Client: A threonine on one strand of the target meets three consecutive residues of a nanobody's CDR2 loop. The target is a phage head closure protein from Eubacteriales.

Its sequence is: MWCDTLELGKLEIAVNDNGVEEETITTREVFCNEKSVTTNEYYQSSQNGNEIKIIFEVKQIDYEKEQFVLYENETYKIIRTYKTNSEDIELHCALKEGLA

The starting nanobody is: QLQLVESGGGLVQPGGSLRLSCEASGSISSIILLAWYRQAPGKQRELVAWIISSGFTDYADSVKGRFTISRDNAKNTVYLQMNSLRPEDTAIYYCAAFELIGGKSIAHWGKGTPVTVSS

Backbone model:
């Protein structure tokens, strides 16, 4: 059941209220389902220098190739995506490499 | 408001290293994304590297493996370590901080620090 939400975000050039193009963070709130990271996914990401911390499932129609996720006061980078079926996509999100 | 001051730019030979610093006038702990941009003469400003509040980083393909972005929240400072510098890295480098206030993106920009890579 998809009761949770996250914000999909990207850094892009957008037109501001004054009609001027500027670098901007844009976000969109979408429904999601949080999924556990498997042991295999964790080890593969660690070998490549990226650590998958959390996986979110969202609808493919809701994903517009955003770069990061805001969820529960944390910001994650989307490092890969995986279409699990015809309607859903997993966002594999990374955390920093071990320091606070 | 929040002010960003870059330093550490200068003239360097190809293959050399520079470390840029960006000191903020206030806390950067609430900033969602901190970035370095650069603009070479006659070119559009381009994203070089960014770091998000969780500490994760990313880089433009042209600088991957050579540049490292980092931050020190206690010192309100963002760094860009630039190694193996090339003439095409010549540009004015800008520090930027991005926050969301009431769902609205607010960007803060430094005045830039020039970097010249030349023999």
């Amino acid at each position: 059941m998809w009761c949770d939400t996250l914000e999909l975000g990207k850094l892009e050039i957008a037109v501001n209220d004054n009609g001027v193009e500027e670098e901007t963070i844009t976000t969109r709130e979408v429904f999601c389902n949080e999924k556990s990271v498997t042991t295999n996914e964790y080890y593969q990401s660690s070998q490549n220098g990226n650590e998958i911390k959390i996986i979110f499932e969202v609808k493919q129609i809701d994903y517009e190739k955003e770069q990061f996720v805001l969820y529960e006061n944390e910001t994650y980078k989307i490092i890969r995506t995986y279409k699990t079926n015809s309607e859903d996509i997993e966002l594999h999100c990374a955390l920093k490499e071990g320091l606070a | 408001q929040l002010q960003l001051v870059e330093s550490g730019g200068g003239l360097v030979q190809p293959g050399g290293s520079l470390r840029l610093s960006c000191e903020a006038s206030g806390s950067i702990s609430s900033i969602i994304l901190l970035a370095w941009y650069r603009q070479a003469p006659g070119k559009q400003r381009e994203l070089v590297a960014w770091i998000i509040s969780s500490g994760f980083t990313d880089y433009a393909d042209s600088v991957k493996g050579r540049f490292t972005i980092s931050r020190d929240n206690a010192k309100n400072t963002v760094y860009l370590q630039m190694n193996s510098l090339r003439p095409e890295d010549t540009a004015i480098y800008y520090c930027a901080a991005f926050e969301l206030i009431g769902g609205k993106s607010i960007a803060h920009w430094g005045k830039g620090t020039p970097v010249t890579v030349s023999s």

Consultant: That is target Thr75, numbering sequentially along each chain rather than by an antibody scheme. The binder's CDR2 also reaches target Lys77 and Leu95, while CDR1, CDR3 and the framework cover target Leu11, Glu23 and Ile25. All structures and outcomes here are model predictions, untested by experiment. Each mutant is built on and compared with the reference, the best design so far.

Client: Take Ser54Pro/Phe56His. Binder Ser54 hydrogen-bonds to the target's Thr75 backbone, and Phe56 rests against target Lys77, Ala94 and Leu95.

Consultant: The calculation disfavors the pair, and no reliable pose emerges. Proline removes a hydroxyl and constrains the loop, while histidine is more polar than phenylalanine; either could be responsible.

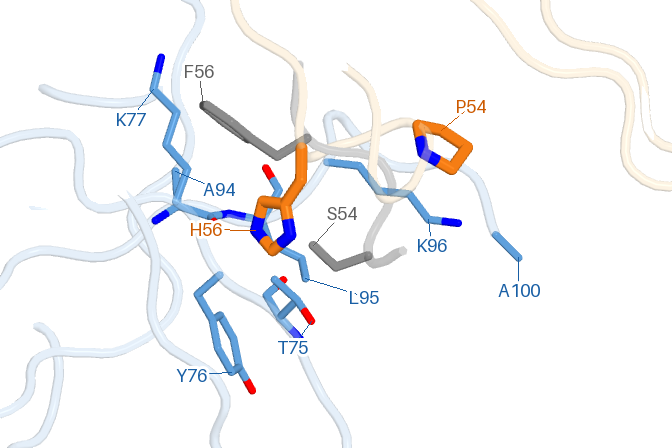
Ser54Pro/Phe56His laid onto the earlier pose, with old side chains gray, new ones orange and target residues, including Thr75, Lys77 and Leu95, blue. Each close-up shows one of several predicted models, with close polar atoms joined by dashes; the text follows the consensus of the predictions, so the two can differ.

Client: What about Ile32Lys in CDR1, where the isoleucine touches target Ile25?

Consultant: It is disfavored. The binder's placement becomes uncertain, plausibly because a charged group suits that hydrophobic neighbor poorly.

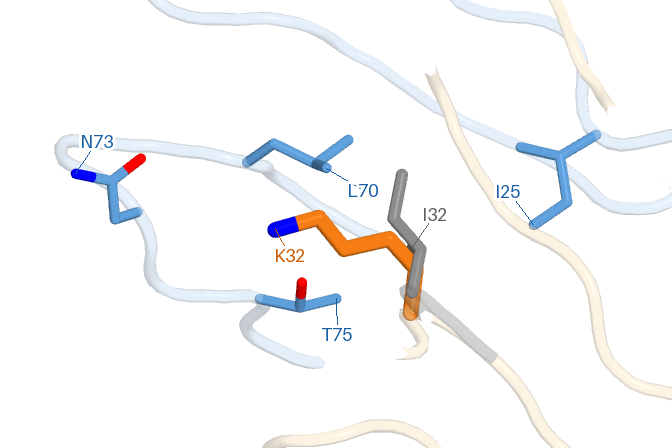
Ile32Lys beside target Ile25, Leu70 and Thr75.

Client: Binder Ile52 lies against target Thr75 and Lys77. How does Ile52Tyr fare?

Consultant: The calculation strongly disfavors it and yields no dependable pose. A phenol ring may be too bulky for the space between CDR2 and the target strand.

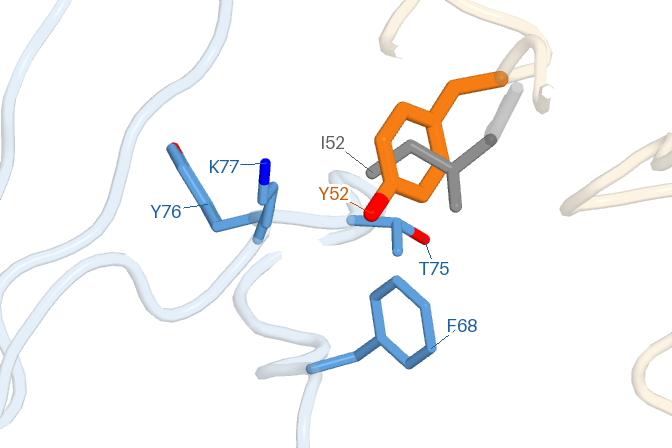
Ile52Tyr with target Phe68, Thr75 and Lys77.

Client: And Ser53Leu/Ser54Asp? Both serines hydrogen-bond to target Thr75.

Consultant: This mutant is disfavored, and its contacts cannot be assigned with confidence. Trading two small hydroxyl side chains for a greasy one and a charged one probably disturbs that bonding, though their effects cannot be separated.

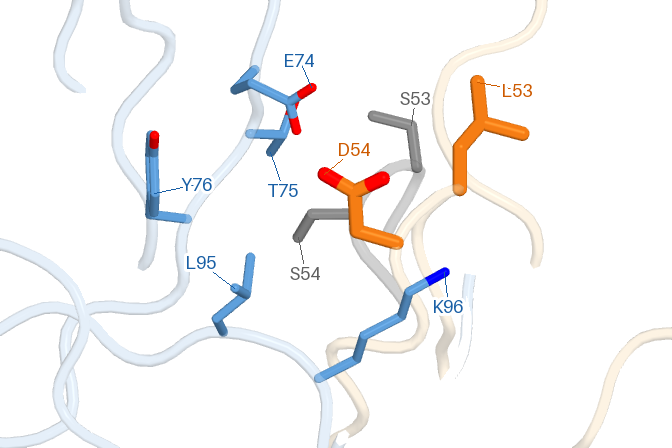
Ser53Leu/Ser54Asp laid onto the earlier pose, near target Glu74, Thr75 and Leu95.

Client: Ile52Val/Leu100Tyr changes the residue against target Thr75 and Lys77, plus a CDR3 leucine touching target Ile25. What happens?

Consultant: The calculation disfavors it, so the start remains the reference. No trustworthy pose results. Valine may underfill its space, or tyrosine may crowd its own.

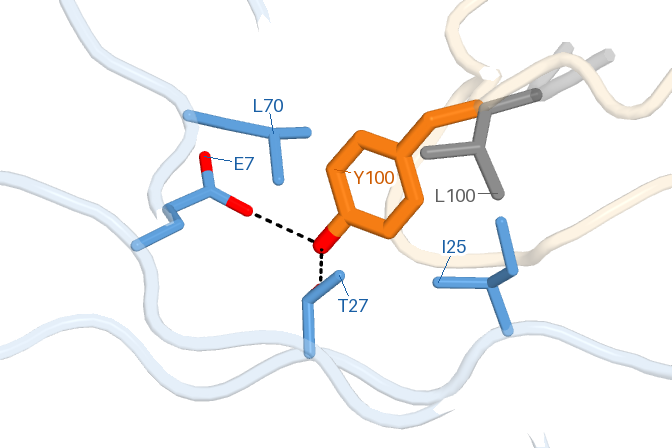
Leu100Tyr near target Glu7, Ile25, Thr27 and Leu70.

Client: What of Ile52Leu, at that same contact with target Thr75 and Lys77?

Consultant: It is favored by the calculation and becomes the reference. Leu52 keeps both partners and adds target Phe68. Elsewhere, binder Ile32 gains target Leu70, while binder Ser105 loses its packing against target Thr24. Leucine has isoleucine's volume but branches farther from the backbone, which probably helps it reach the aromatic ring without extra bulk.

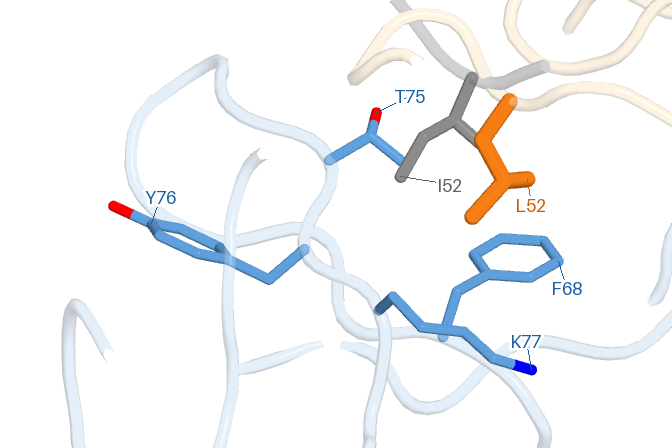
Ile52Leu with target Phe68, Thr75 and Lys77.

Client: In this reference, binder Phe56 touches target Asn50, Lys77, Ile79, Ala94, Leu95 and Lys96. How does Phe56Ile compare?

Consultant: The calculation favors it, and it is carried forward with Leu52. Ile56 touches only target Lys77, Ala94 and Leu95. A narrower footprint does not itself explain the gain; perhaps a smaller side chain lets the loop settle more comfortably.

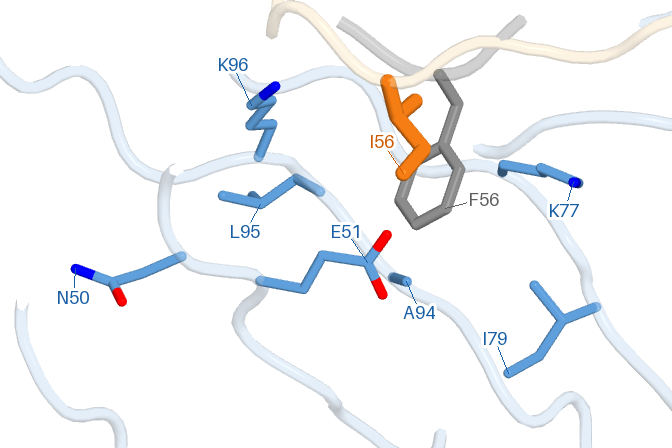
Phe56Ile among target Asn50, Lys77, Ile79, Ala94 and Leu95.

Client: Consider Ser53Asn/Leu100Lys. The serine bonds to target Thr75, and the leucine leans on target Ile25.

Consultant: That pair is strongly disfavored. Asn53 keeps the bond, while Lys100 leaves Ile25 for a salt bridge with target Glu7 and a hydrogen bond to target Thr27. Binder Ser54 loses bonds to Thr75, and the backbone of binder Thr57 releases target Lys77. The new polar contacts apparently fail to repay the losses, but neither substitution is isolated.

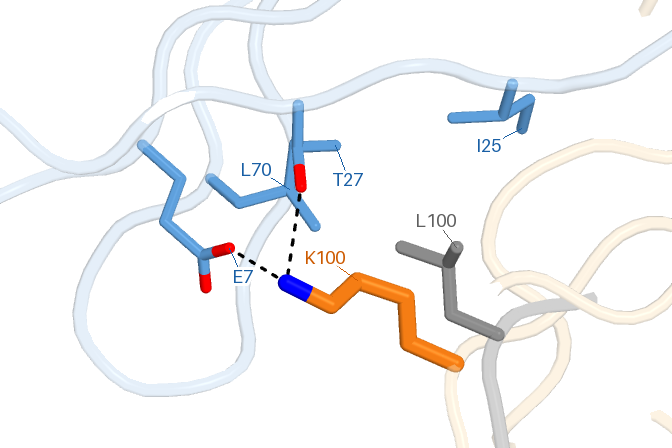
Leu100Lys with target Glu7, Ile25 and Thr27.

Client: And Ile32Phe/Lys104Asn? Ile32 now contacts target Ile25, Phe68 and Leu70, whereas Lys104 in CDR3 only grazes target Asp17.

Consultant: The calculation disfavors this by a wide margin, with no convincing placement of the binder. The ring may crowd a close fit, although removing the lysine's charge could also matter.

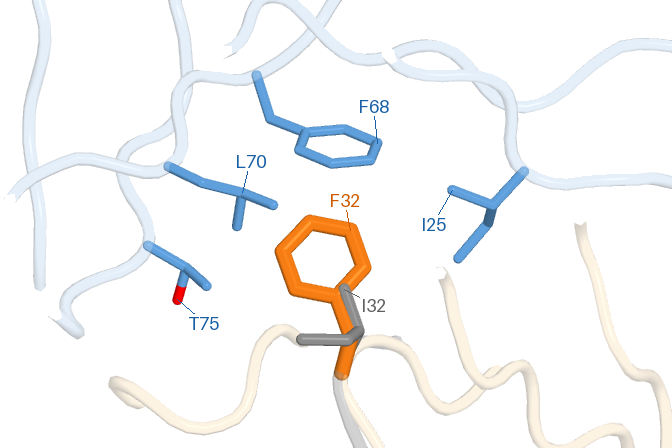
Ile32Phe laid onto the earlier pose, beside target Ile25, Phe68 and Leu70.

Client: What about Ser53Val/Ser54Asn? Both serines bond to target Thr75, and Ser54 also nestles against target Leu95.

Consultant: It is heavily disfavored. Val53 finds no lasting partner, Asn54 retains only a bond to the Thr75 backbone, and binder Leu52 loses target Phe68. Valine's side chain cannot hydrogen-bond, and the two changes together may shift the loop.

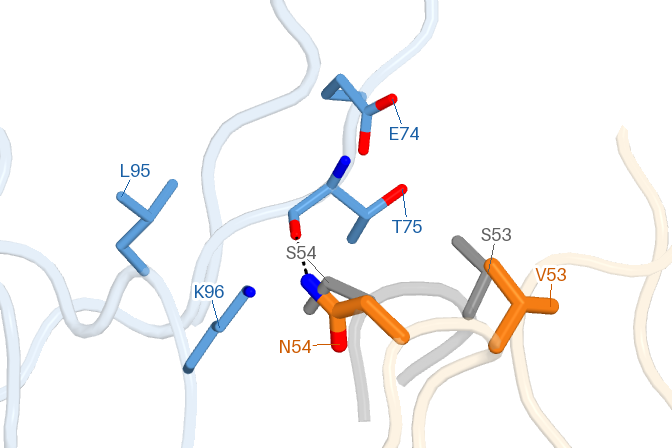
Ser53Val/Ser54Asn near target Glu74, Thr75 and Leu95.

Client: Ser53Leu/Thr57Leu replaces a serine bonded to target Thr75 and a CDR2 threonine whose backbone bonds to target Lys77. How does it rank?

Consultant: The calculation strongly disfavors it. Leu57 preserves the backbone bond, which needs no particular side chain. Leu53 makes no stable contact, however, and binder Ser54 loses its hydrogen bonds to Thr75, suggesting that the loop's tip comes loose.

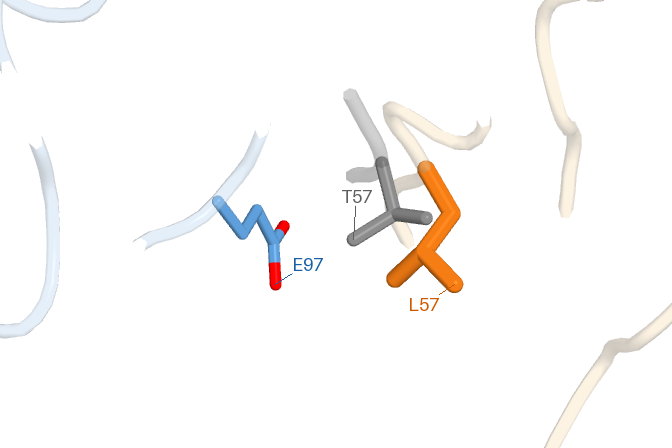
Thr57Leu with target Glu97.

Client: What does Ser54Thr do alone, given the serine's bonds to target Thr75 and its contact with target Leu95?

Consultant: It is sharply disfavored. Thr54 merely brushes target Glu74, Thr75, Leu95 and Lys96. Binder Ser53 loses its Thr75 bond, and binder Ile32 loses target Ile25. Since the hydroxyl survives, the added methyl group probably prevents a close approach.

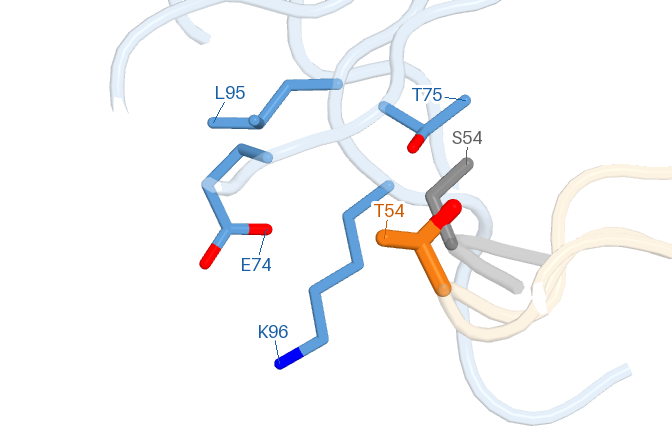
Ser54Thr beside target Glu74, Thr75, Leu95 and Lys96.

Client: And Leu52His, where the leucine sits against target Phe68 and Thr75?

Consultant: The calculation disfavors it heavily and leaves the pose unresolved. Like tyrosine, histidine brings a rigid ring with polar atoms to a spot that seems to prefer an aliphatic chain.

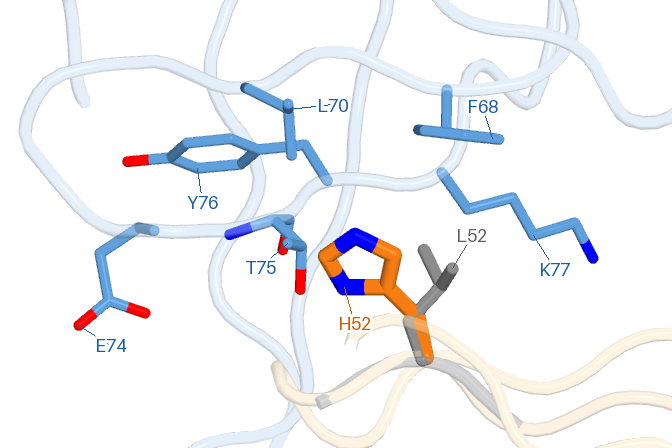
Leu52His laid onto the earlier pose, with target Phe68, Thr75 and Lys77.

Client: How about Ser54Asp by itself, replacing the serine that meets target Thr75 and Leu95?

Consultant: That is strongly disfavored. Asp54 still touches Leu95 but makes no bonds to Thr75. A carboxylate cannot donate a hydrogen bond to a backbone carbonyl and is costly to bury, which may compound its larger size.

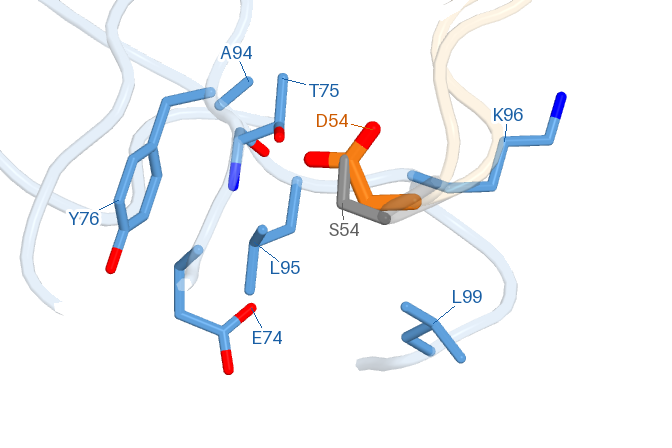
Ser54Asp among target Glu74, Thr75, Leu95 and Lys96.

Client: Take Ser53Asn/Ile56Ala. Ser53 bonds to target Thr75, and Ile56 contacts target Lys77, Ala94 and Leu95.

Consultant: This mutant is favored by the calculation, and both substitutions join the reference. Asn53 keeps the Thr75 bond. Ala56 still touches Lys77 and forms a backbone-to-backbone hydrogen bond with Leu95, although binder Ser54 gives up some of its bonding to Thr75. A small side chain may let the two main chains meet, but the credit belongs to the pair.

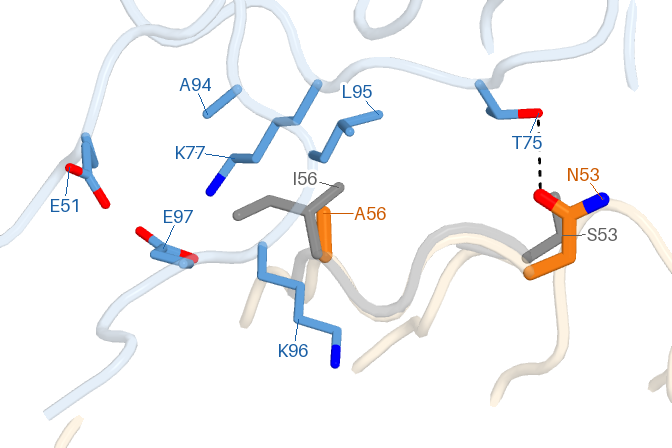
Ser53Asn/Ile56Ala with target Thr75, Lys77, Ala94 and Leu95.

Client: In this reference, binder Ile32 touches target Ile25. What does Ile32Phe do on its own?

Consultant: The calculation disfavors it by a large margin. Phe32 reaches target Ile25, Phe68 and Leu70, and the binder's framework gains polar contacts with target Glu22 and Glu23. But binder Leu33 and Phe98 both lose target Leu11, and binder Trp50 loses target Lys77. The ring seems to tilt the nanobody, gaining local contact at the expense of packing elsewhere.

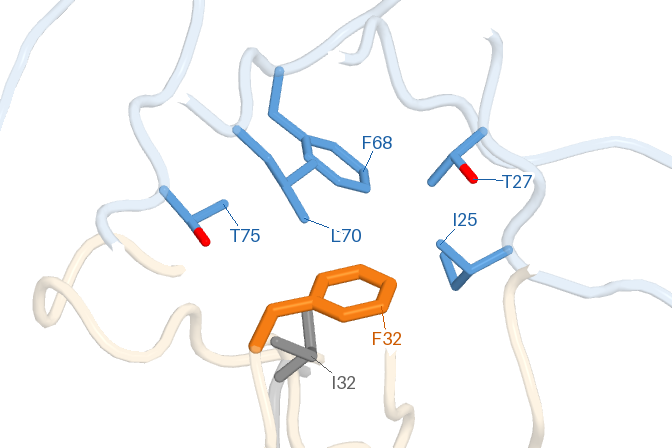
Ile32Phe beside target Ile25, Phe68 and Leu70.

Client: Phe98 in CDR3 spans target Leu11, Glu23, Thr24 and Ile25. What about Phe98Arg?

Consultant: It is strongly disfavored, with no credible pose. Arginine could in principle pair with Glu23, but it probably cannot replace a flat hydrophobic face across Leu11 and Ile25.

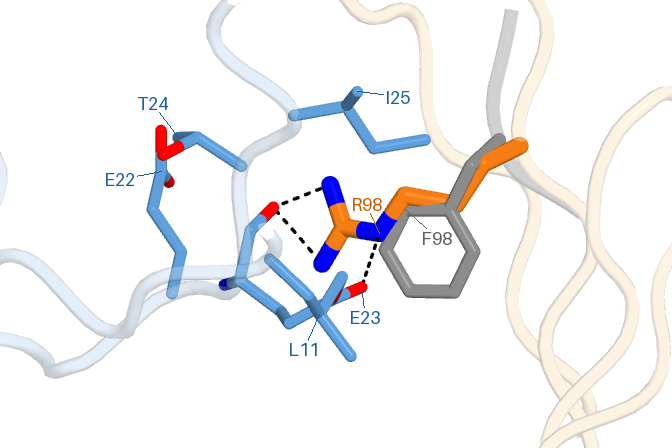
Phe98Arg near target Leu11, Glu22, Glu23 and Ile25.

Client: And Phe98Ile, on that same patch?

Consultant: The calculation sharply disfavors that too, and again the placement is uncertain. Hydrophobicity alone appears insufficient; the ring's breadth and reach probably matter.

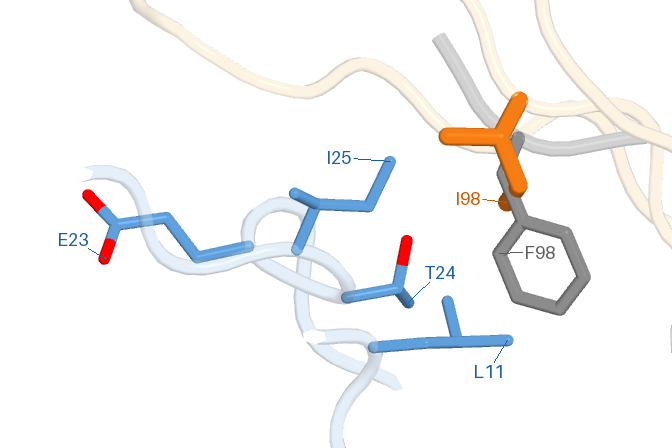
Phe98Ile with target Leu11, Glu23, Thr24 and Ile25.

Client: Leu33 in CDR1 rests on target Leu11 and Ile25. How does Leu33Met fare?

Consultant: It is heavily disfavored. Met33 keeps both partners and adds target Phe68, so the contacts do not explain the result.

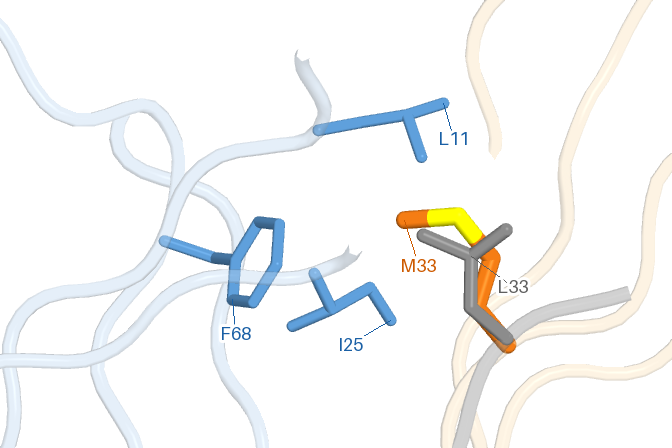
Leu33Met beside target Leu11, Ile25 and Phe68.

Client: Which design ranks highest overall?

Consultant: The one carrying Ile52Leu/Ser53Asn/Phe56Ala. The calculation strongly favors it over the start, with moderate confidence in its predicted interface.

Its sequence is: QLQLVESGGGLVQPGGSLRLSCEASGSISSIILLAWYRQAPGKQRELVAWILNSGATDYADSVKGRFTISRDNAKNTVYLQMNSLRPEDTAIYYCAAFELIGGKSIAHWGKGTPVTVSS

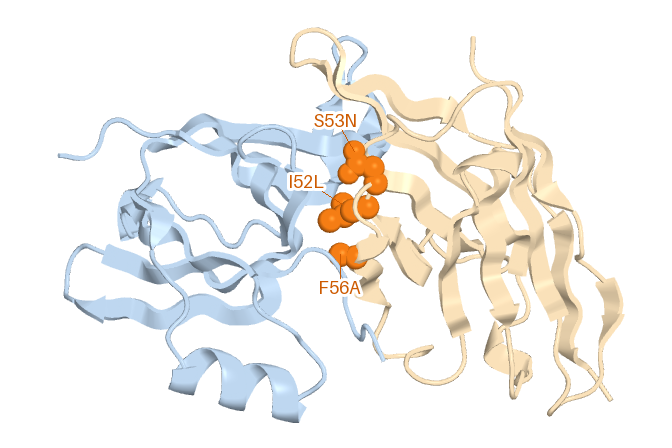
The whole final complex, with the target pale blue, the binder pale orange and side chains that differ from the start as orange spheres.

Client: So what does this target want from a binder?

Consultant: The predictions favor a close fit at two patches. Over target Leu11 and Ile25, they prefer the binder's aromatic Phe98 alongside branched, aliphatic Ile32 and Leu33. Binder Leu100 also lies there, though it changes only in paired substitutions, so its own importance is less clear.

Along target Thr75, Lys77 and Leu95, they favor a compact CDR2: leucine at 52 reaching target Phe68, a hydrogen-bonding asparagine or serine at 53, and serine at 54. At 56, isoleucine ranks above phenylalanine, and alanine higher still when accompanied by Asn53. Binder Trp50, Thr57 and Asp58 surround Lys77 with packing, a backbone hydrogen bond and a salt bridge, respectively.

The predictions argue against rings at binder positions 32 and 52, charges on the hydrophobic patch, methionine at 33, and even a modest enlargement of Ser54. They also suggest judging a substitution across the whole interface, since a side chain can gain neighbors while the design ranks lower.